The target is a DUF4919 domain-containing protein from Cytophagales bacterium WSM2-2, and the sequence used may be one domain of it.

Target sequence: MNINELSDNELNIFQQVISLCGTMEEKSKQLKDSGTFDKYREIHNQYLRLINTTEDKEEFNEALKRLIFLNWYHMMEPSCFTGLWELDGDTIHESYLHLNDYLKTNKADGELKWMVSYYSHNDWTILLYSEKEMPELTAFVKSVDRTKSHLPDKDVLAKTMIDRGQMGKYFASM

The starting binder is a 74-residue minibinder, modelled as four β-strands and a helix.

Starting binder sequence: MEMKLPKVIPKDGVKISSSKKGVLILEVAIDDDEDPREIVKEILKEFGLNIDDFRVKIRKFKDKGERYLFVQLK

Co-folded model of the target and the binder:
Amino acid sequence: MNINELSDNELNIFQQVISLCGTMEEKSKQLKDSGTFDKYREIHNQYLRLINTTEDKEEFNEALKRLIFLNWYHMMEPSCFTGLWELDGDTIHESYLHLNDYLKTNKADGELKWMVSYYSHNDWTILLYSEKEMPELTAFVKSVDRTKSHLPDKDVLAKTMIDRGQMGKYFASM
Amino acid sequence: MEMKLPKVIPKDGVKISSSKKGVLILEVAIDDDEDPREIVKEILKEFGLNIDDFRVKIRKFKDKGERYLFVQLK
């Protein structure tokens, strides 16, 4: 499954999330009972599988960005709004190992760096996984200037975030 | 802090998530007359946990008249 097929599947699931009616409790029960939380957990796992199997550098970079976004976002927003619930901790851990390697080997592009800097306003979301075993990621997160948003201008976000899963929807709305 | 997934069924309107790295996330529907911190304390007691052992961040949401807590326990 390539990055475009994953994107289509993710957004189809997310459409099911945002179309729900009812109270937050009613929505959460529907998402659990319908298996939507399980399906989105599988999408998250599939992004990691793509990272581990693809030979396309652009596909690898994009999948890594989306995977790290989901890791952060599921800890930051209620599951009835995101569809993200009980993501696999081993998947989260391995995704941060890839990010640490990217920082260690100077492969992280400017976009990935501003995204991780932005997430680092809530540094605990990353440090929980990185602090013992991932010195480059830990140092990066601890060095972030939290007085700055790190976000590009809104015009840049609107242009660059089209068709990039829930990550794209999130940053395009900034 | 490392936490085990609780076996106890949460009270109605409570969702519980934990990570292997010791963060617990609660998503709780509440009534207007309920104290957010006391509700979290009661829920944690059902799992044998003490609220004072955590750094607690409570975000309160209101959507279509429903009140909702998003609680991060670190």

How this binder sits on the target was unclear at the outset: modelling gave no placement that could be trusted, so its contacts could not be listed. The structures described here are computer models, and whether each substitution helped, hurt or made no difference to binding was also decided by calculation, not by experiment. Each candidate was built on the best design so far and compared with it.

### Candidate 1: E27I + Q72V

The predicted consequence of E27I + Q72V was weakened binding. E27 is on the binder's strand 2 and Q72 on strand 4. Both substitutions replaced a polar side chain, one of them charged, with a greasy one. Neither the old nor the new binder had a reliable placement, so contacts cannot explain the result or divide the blame. The starting design remained the best design so far.

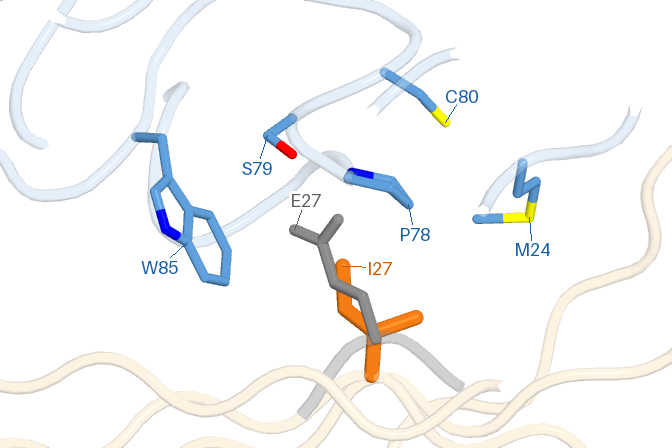
Close-up of E27I, with the old side chain in gray, the new one in orange and the target's M24, P78, S79, C80 and W85 in blue. Each close-up shows one of several predicted models, with close polar atoms joined by dashes; only those that persist from model to model count as bonds in the text.

### Candidate 2: K21V + E27M + E66T

K21V + E27M + E66T was predicted to make the binder less potent than the best design so far. K21 is in the loop before strand 2, E27 in strand 2 and E66 in strand 4. Three charged side chains became uncharged at once, which may have cost polar interactions. With no dependable pose on either side of the comparison, that stays a guess, and no single substitution can be held responsible. None was kept.

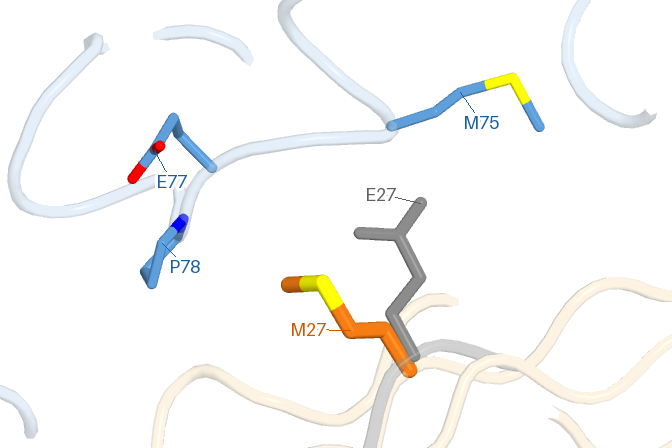
Close-up of E27M, with the old binder laid onto the new pose, beside the target's M75, E77 and P78.

### Candidate 3: K74N

Entry for the K74N variant. Predicted verdict: an equivalent binder. K74 is the last residue of the binder, in its C-terminal loop. Asparagine is shorter than lysine and carries no charge, yet the calculation saw about the same binding. Neither version was placed clearly enough to show what the side chain met on the target. The substitution was not carried forward.

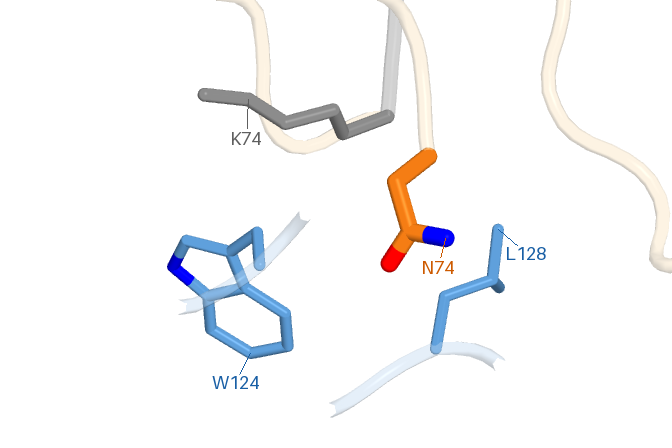
Close-up of K74N, with the target's W124 and L128.

### Candidate 4: E27V

E27V was flagged as probably looser than the best design so far. This was a single substitution, so the predicted loss belongs to position 27 itself. Valine is smaller than glutamate and has neither its charge nor its capacity for hydrogen bonds. That suggests the strand 2 position wants a polar side chain, although the uncertain poses showed no contact to confirm it. E27 stayed.

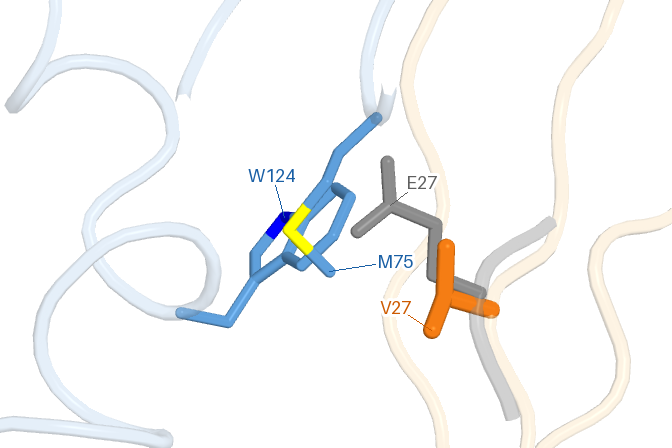
Close-up of E27V, with the old binder laid onto the new pose, beside the target's M75 and W124.

### Candidate 5: K20Y + Q72N

Against the target, the K20Y + Q72N variant was predicted to perform better than the best design so far. It also gave a pose with readable contacts, which its predecessor lacked. Y20, in the loop after strand 1, lay against the target's G89, H93 and Y129 and hydrogen-bonded to H93. N72, on strand 4, rested against M75 and W124. An aromatic side chain with a hydroxyl plausibly suits the H93 and Y129 surface, but the two substitutions were not separated. Both were carried forward.

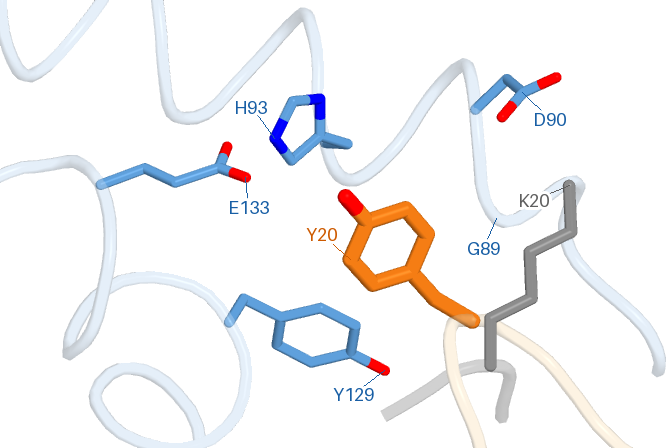
Close-up of K20Y, with the target's G89, D90, H93, Y129 and E133.

### Candidate 6: S19K + K57L

The predicted consequence of S19K + K57L was weakened binding. In the best design so far, S19 on strand 1 paired backbone to backbone with the target's G89 and hydrogen-bonded to Y129, while K57 on strand 3 lay against W124. The new model had no trustworthy placement, so the fate of these contacts is unknown. A long, charged lysine may fit poorly where a small serine sat, but K57L could equally have contributed. Both substitutions were dropped.

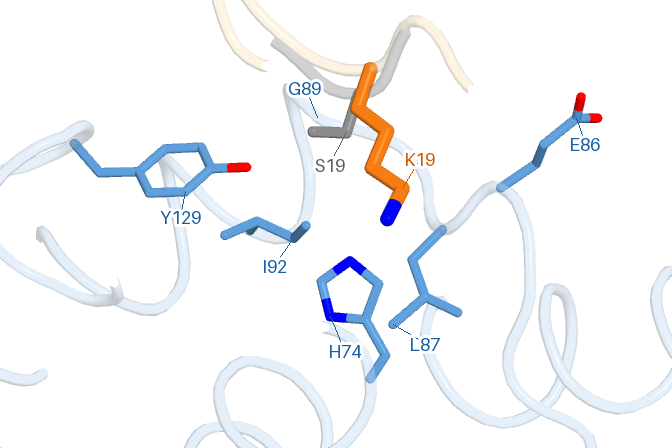
Close-up of S19K, with the target's H74, E86, L87, G89, I92 and Y129.

### Candidate 7: S19A + R55K

S19A + R55K was predicted to leave the binder less potent than the best design so far. Alanine is close to serine in size but lacks the hydroxyl, so it could not replace the side-chain hydrogen bond to the target's Y129. R55, in the loop before strand 3, had formed a salt bridge with E131; lysine keeps the positive charge. Again the pose became unreliable, and the two effects cannot be told apart. S19 and R55 were retained.

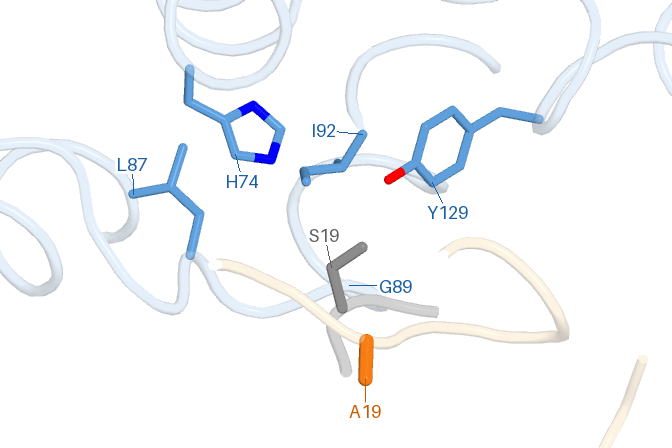
Close-up of S19A, with the target's H74, L87, G89, I92 and Y129.

### Candidate 8: S18K + K74Y

Entry for the S18K + K74Y variant. Predicted verdict: an improved binder. Position 18, on strand 1, had no lasting contact with the target before or after. At the C-terminus, K74 had touched L128 and hydrogen-bonded to its backbone; Y74 gave up that bond but lay against both W124 and L128. Elsewhere, R59 exchanged a hydrogen bond to the backbone of M75 for a salt bridge with E77, while V23 lost its contact with Y129 and R55 its salt bridge with E131. Aromatic contact with W124 is a plausible benefit, though S18K was never tested apart. Both substitutions were kept.

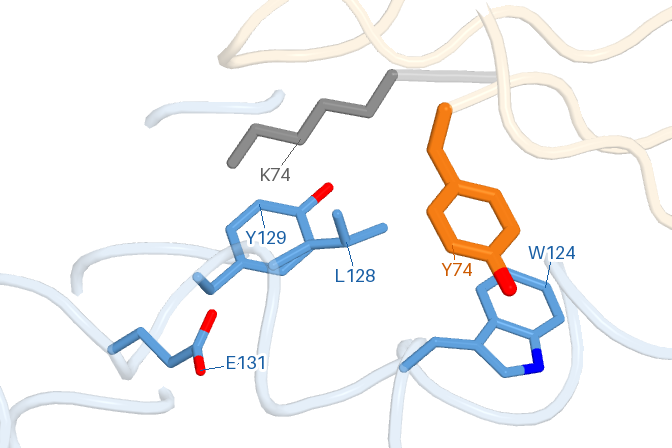
Close-up of K74Y, with the target's W124, L128, Y129 and E131.

### Candidate 9: D12N

D12N was flagged as probably looser than the best design so far. D12 is in a loop near the binder's N-terminus and only grazed the target's E25, as did N12. Removing a negative charge near another might have been expected to help, so the contacts don't account for this result. Y68 even gained a hydrogen bond to the backbone of M24. D12 stayed.

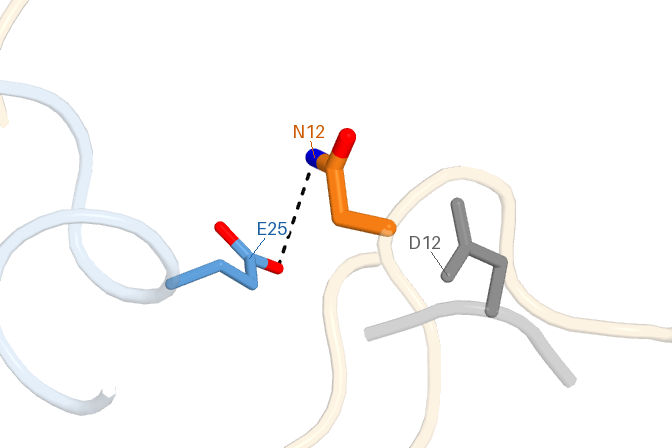
Close-up of D12N, with the old binder laid onto the new pose, beside the target's E25.

### Candidate 10: F61N + E66N + F70Y

Against the target, the F61N + E66N + F70Y variant was predicted to perform far worse than the best design so far. F61, on strand 3, had been pressed against the target's M24, P78 and F81. On strand 4, F70 covered M75, M76, E77 and P78, while E66 touched T23 and M24 and hydrogen-bonded to the backbone of M24, despite having E25, another negative charge, close by. The new model lost its clear placement. Exchanging a large aromatic for small, polar asparagine at 61 probably hurt, but three changes came together. All were discarded.

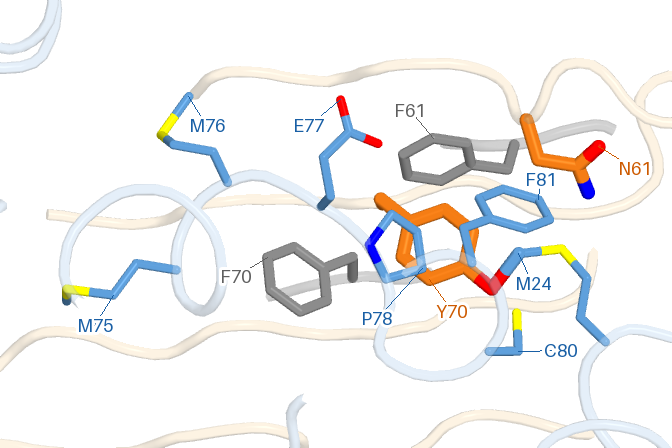
Close-up of F61N and F70Y, with the target's M24, M75, M76, E77, P78, C80 and F81.

### Candidate 11: F61Y

The predicted consequence of F61Y was strengthened binding. Tyrosine kept phenylalanine's contacts with the target's M24, P78 and F81 and added a hydrogen bond to E77. I25 also gained contact with M75, while K57 lost its contact with W124. As the only substitution, F61Y can take the credit for the predicted gain, and the added hydroxyl beside E77 is the likely reason. Y61 was carried forward.

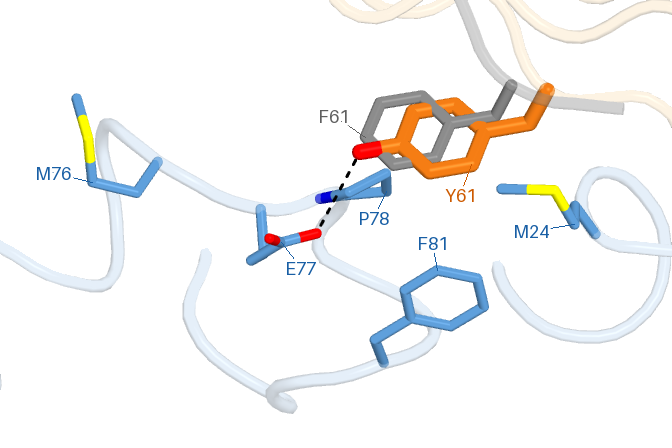
Close-up of F61Y, with the target's M24, M76, E77, P78 and F81.

### Candidate 12: K21R + Y61M

K21R + Y61M was predicted to make the binder far less potent than the best design so far. R21 preserved K21's salt bridge with the target's E133. M61, however, kept only the contact with P78, losing M24, F81 and the hydrogen bond to E77. Around it, I25 left M75, and A29 and Y68 left E25, although K57 regained W124, D63 reached F81 and Y68 reached P78. Losing the aromatic ring and hydroxyl at 61 is the likelier cause, but the pair was not split. Neither substitution was kept.

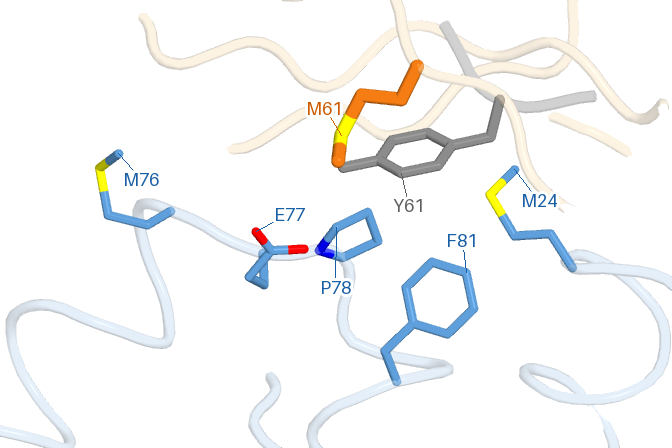
Close-up of Y61M, with the target's M24, M76, E77, P78 and F81.

### Candidate 13: L24I + F47N + D63E

Entry for the L24I + F47N + D63E variant. Predicted verdict: an improved binder. Position 24 on strand 2 and position 47 in the helix had no lasting target contact in either version. On strand 3, D63 had touched M24 and hydrogen-bonded to its backbone; E63, one carbon longer with the same charge, kept the touch but not the bond. The contacts therefore don't explain the gain, and no one substitution can claim it. All three were carried forward.

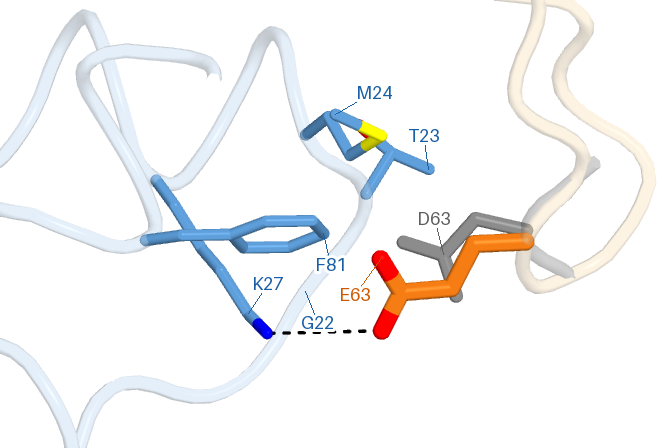
Close-up of D63E, with the target's G22, T23, M24, K27 and F81.

### Candidate 14: K15E + A29L

K15E + A29L was flagged as probably looser than the best design so far. K15, on strand 1, had hydrogen-bonded to the target's S28 and S79 and lain against W85; E15 kept only W85. On strand 2, A29 had rested against E25, which L29 merely brushed. E27 also lost P78 and E66 lost M24, while S19 gained a hydrogen bond to Y129. The missing lysine hydrogen bonds are a reasonable explanation, but A29L may share the blame. Both were dropped.

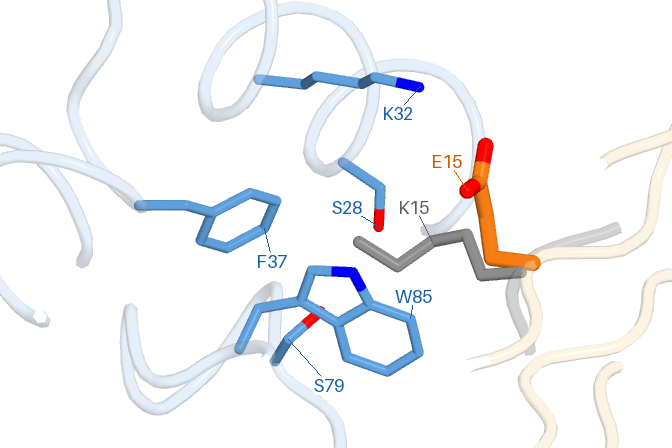
Close-up of K15E, with the target's S28, K32, F37, S79 and W85.

### Candidate 15: E63H + E66Y

Against the target, the E63H + E66Y variant was predicted to perform far worse than the best design so far. H63 actually gained contacts, touching F81 as well as M24 and hydrogen-bonding to K27. Y66 kept only its contact with T23, losing E66's hydrogen bonds to T23 and to the backbone of M24 and E25. Nearby changes were mixed: Y61 gained a hydrogen bond to the backbone of M76, but K15 lost one to S28 and K57 one to N122. The lost bonds at 66 probably outweighed relief from the like charge of E25, though the two substitutions were tested only together. Neither was retained.

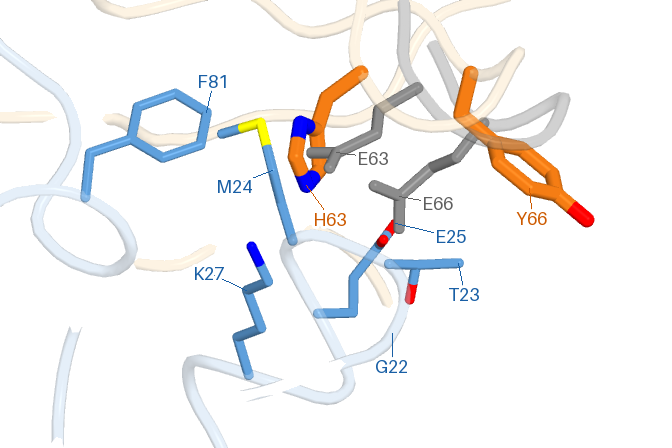
Close-up of E63H and E66Y, with the target's G22, T23, M24, E25, K27 and F81.

### Candidate 16: R59S + Y74Q

The predicted consequence of R59S + Y74Q was weakened binding. R59, on strand 3, had hydrogen-bonded to the backbone of the target's M76; the much shorter S59 made no lasting contact. Q74 still touched W124, but without an aromatic ring. Hydrogen bonds from K15 to S28 and from K57 to N122 also disappeared, as did K21's contact with Y129. Loss of arginine's reach is a plausible reason, with Y74Q as a possible partner. Both substitutions were rejected.

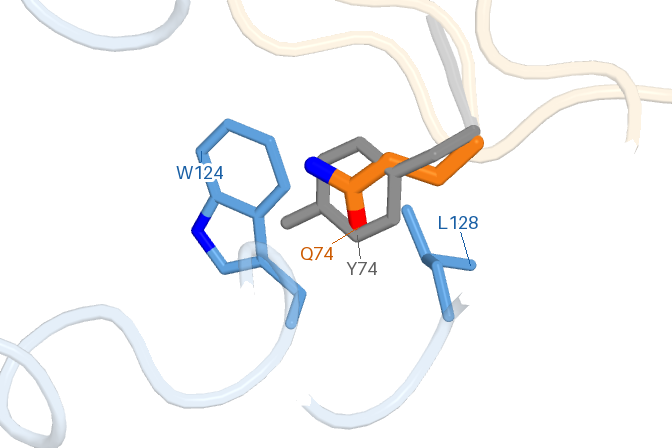
Close-up of Y74Q, with the target's W124 and L128.

### The final design and what the target wants

The overall best was the L24I + F47N + D63E candidate, which also carried K20Y, Q72N, S18K, K74Y and F61Y. It was predicted to bind far better than the starting design, in a pose the modelling now placed with confidence.

Final binder sequence: MEMKLPKVIPKDGVKISKSYKGVIILEVAIDDDEDPREIVKEILKENGLNIDDFRVKIRKYKEKGERYLFVNLY

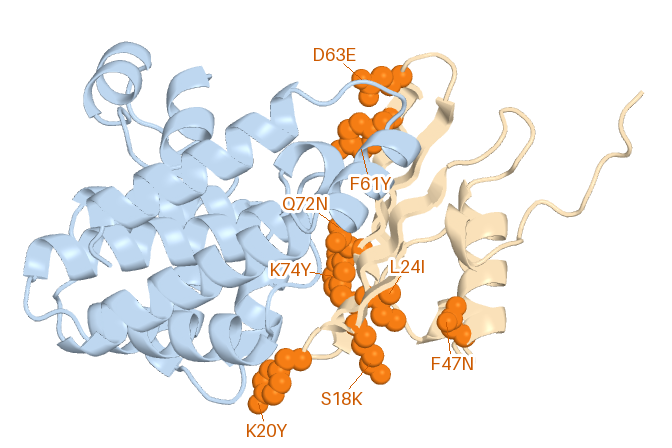
The whole final complex, with the target in pale blue, the binder in pale orange and the side chains that differ from the start as orange spheres.

The predictions favor a binder that covers the target's greasy surface, including M24, M75, M76, P78, W85 and W124, while satisfying the polar groups around it. Position 61 shows this best. It favors tyrosine, which combines a broad ring with a hydrogen bond to E77; asparagine and methionine there accompanied large predicted losses, though never alone. F70 covers the neighboring M75, M76 and P78 and is best left in place, although its only replacement was tested in company.

Position 27 favors glutamate. In the final model it hydrogen-bonds to S79 and lies against P78 and W85. Isoleucine, methionine and valine all came with predicted losses, and valine did so alone, so greasy replacements are best avoided. Glutamate is also favored at 66, where it bonds to T23 and the backbone of M24 and E25 despite E25's like charge. Threonine, asparagine and tyrosine all fared worse, always alongside other changes.

Long, positive side chains suit several edges: K15 near S28 and S79, K21 beside E133, and R59 at the backbone of M76. The evidence against replacing them comes only from combinations, and arginine at 21 kept its salt bridge. Tyrosine at 20, near G89 and H93, and at 74, against W124, appeared in improved candidates, as did asparagine at 72, which touches W124 and bonds to the backbone of M75. Their separate contributions are unknown.

Serine at 19 is the cautious choice, since both lysine and alanine accompanied losses. So is aspartate at 12: changing it alone was predicted to hurt, for reasons the contacts don't reveal.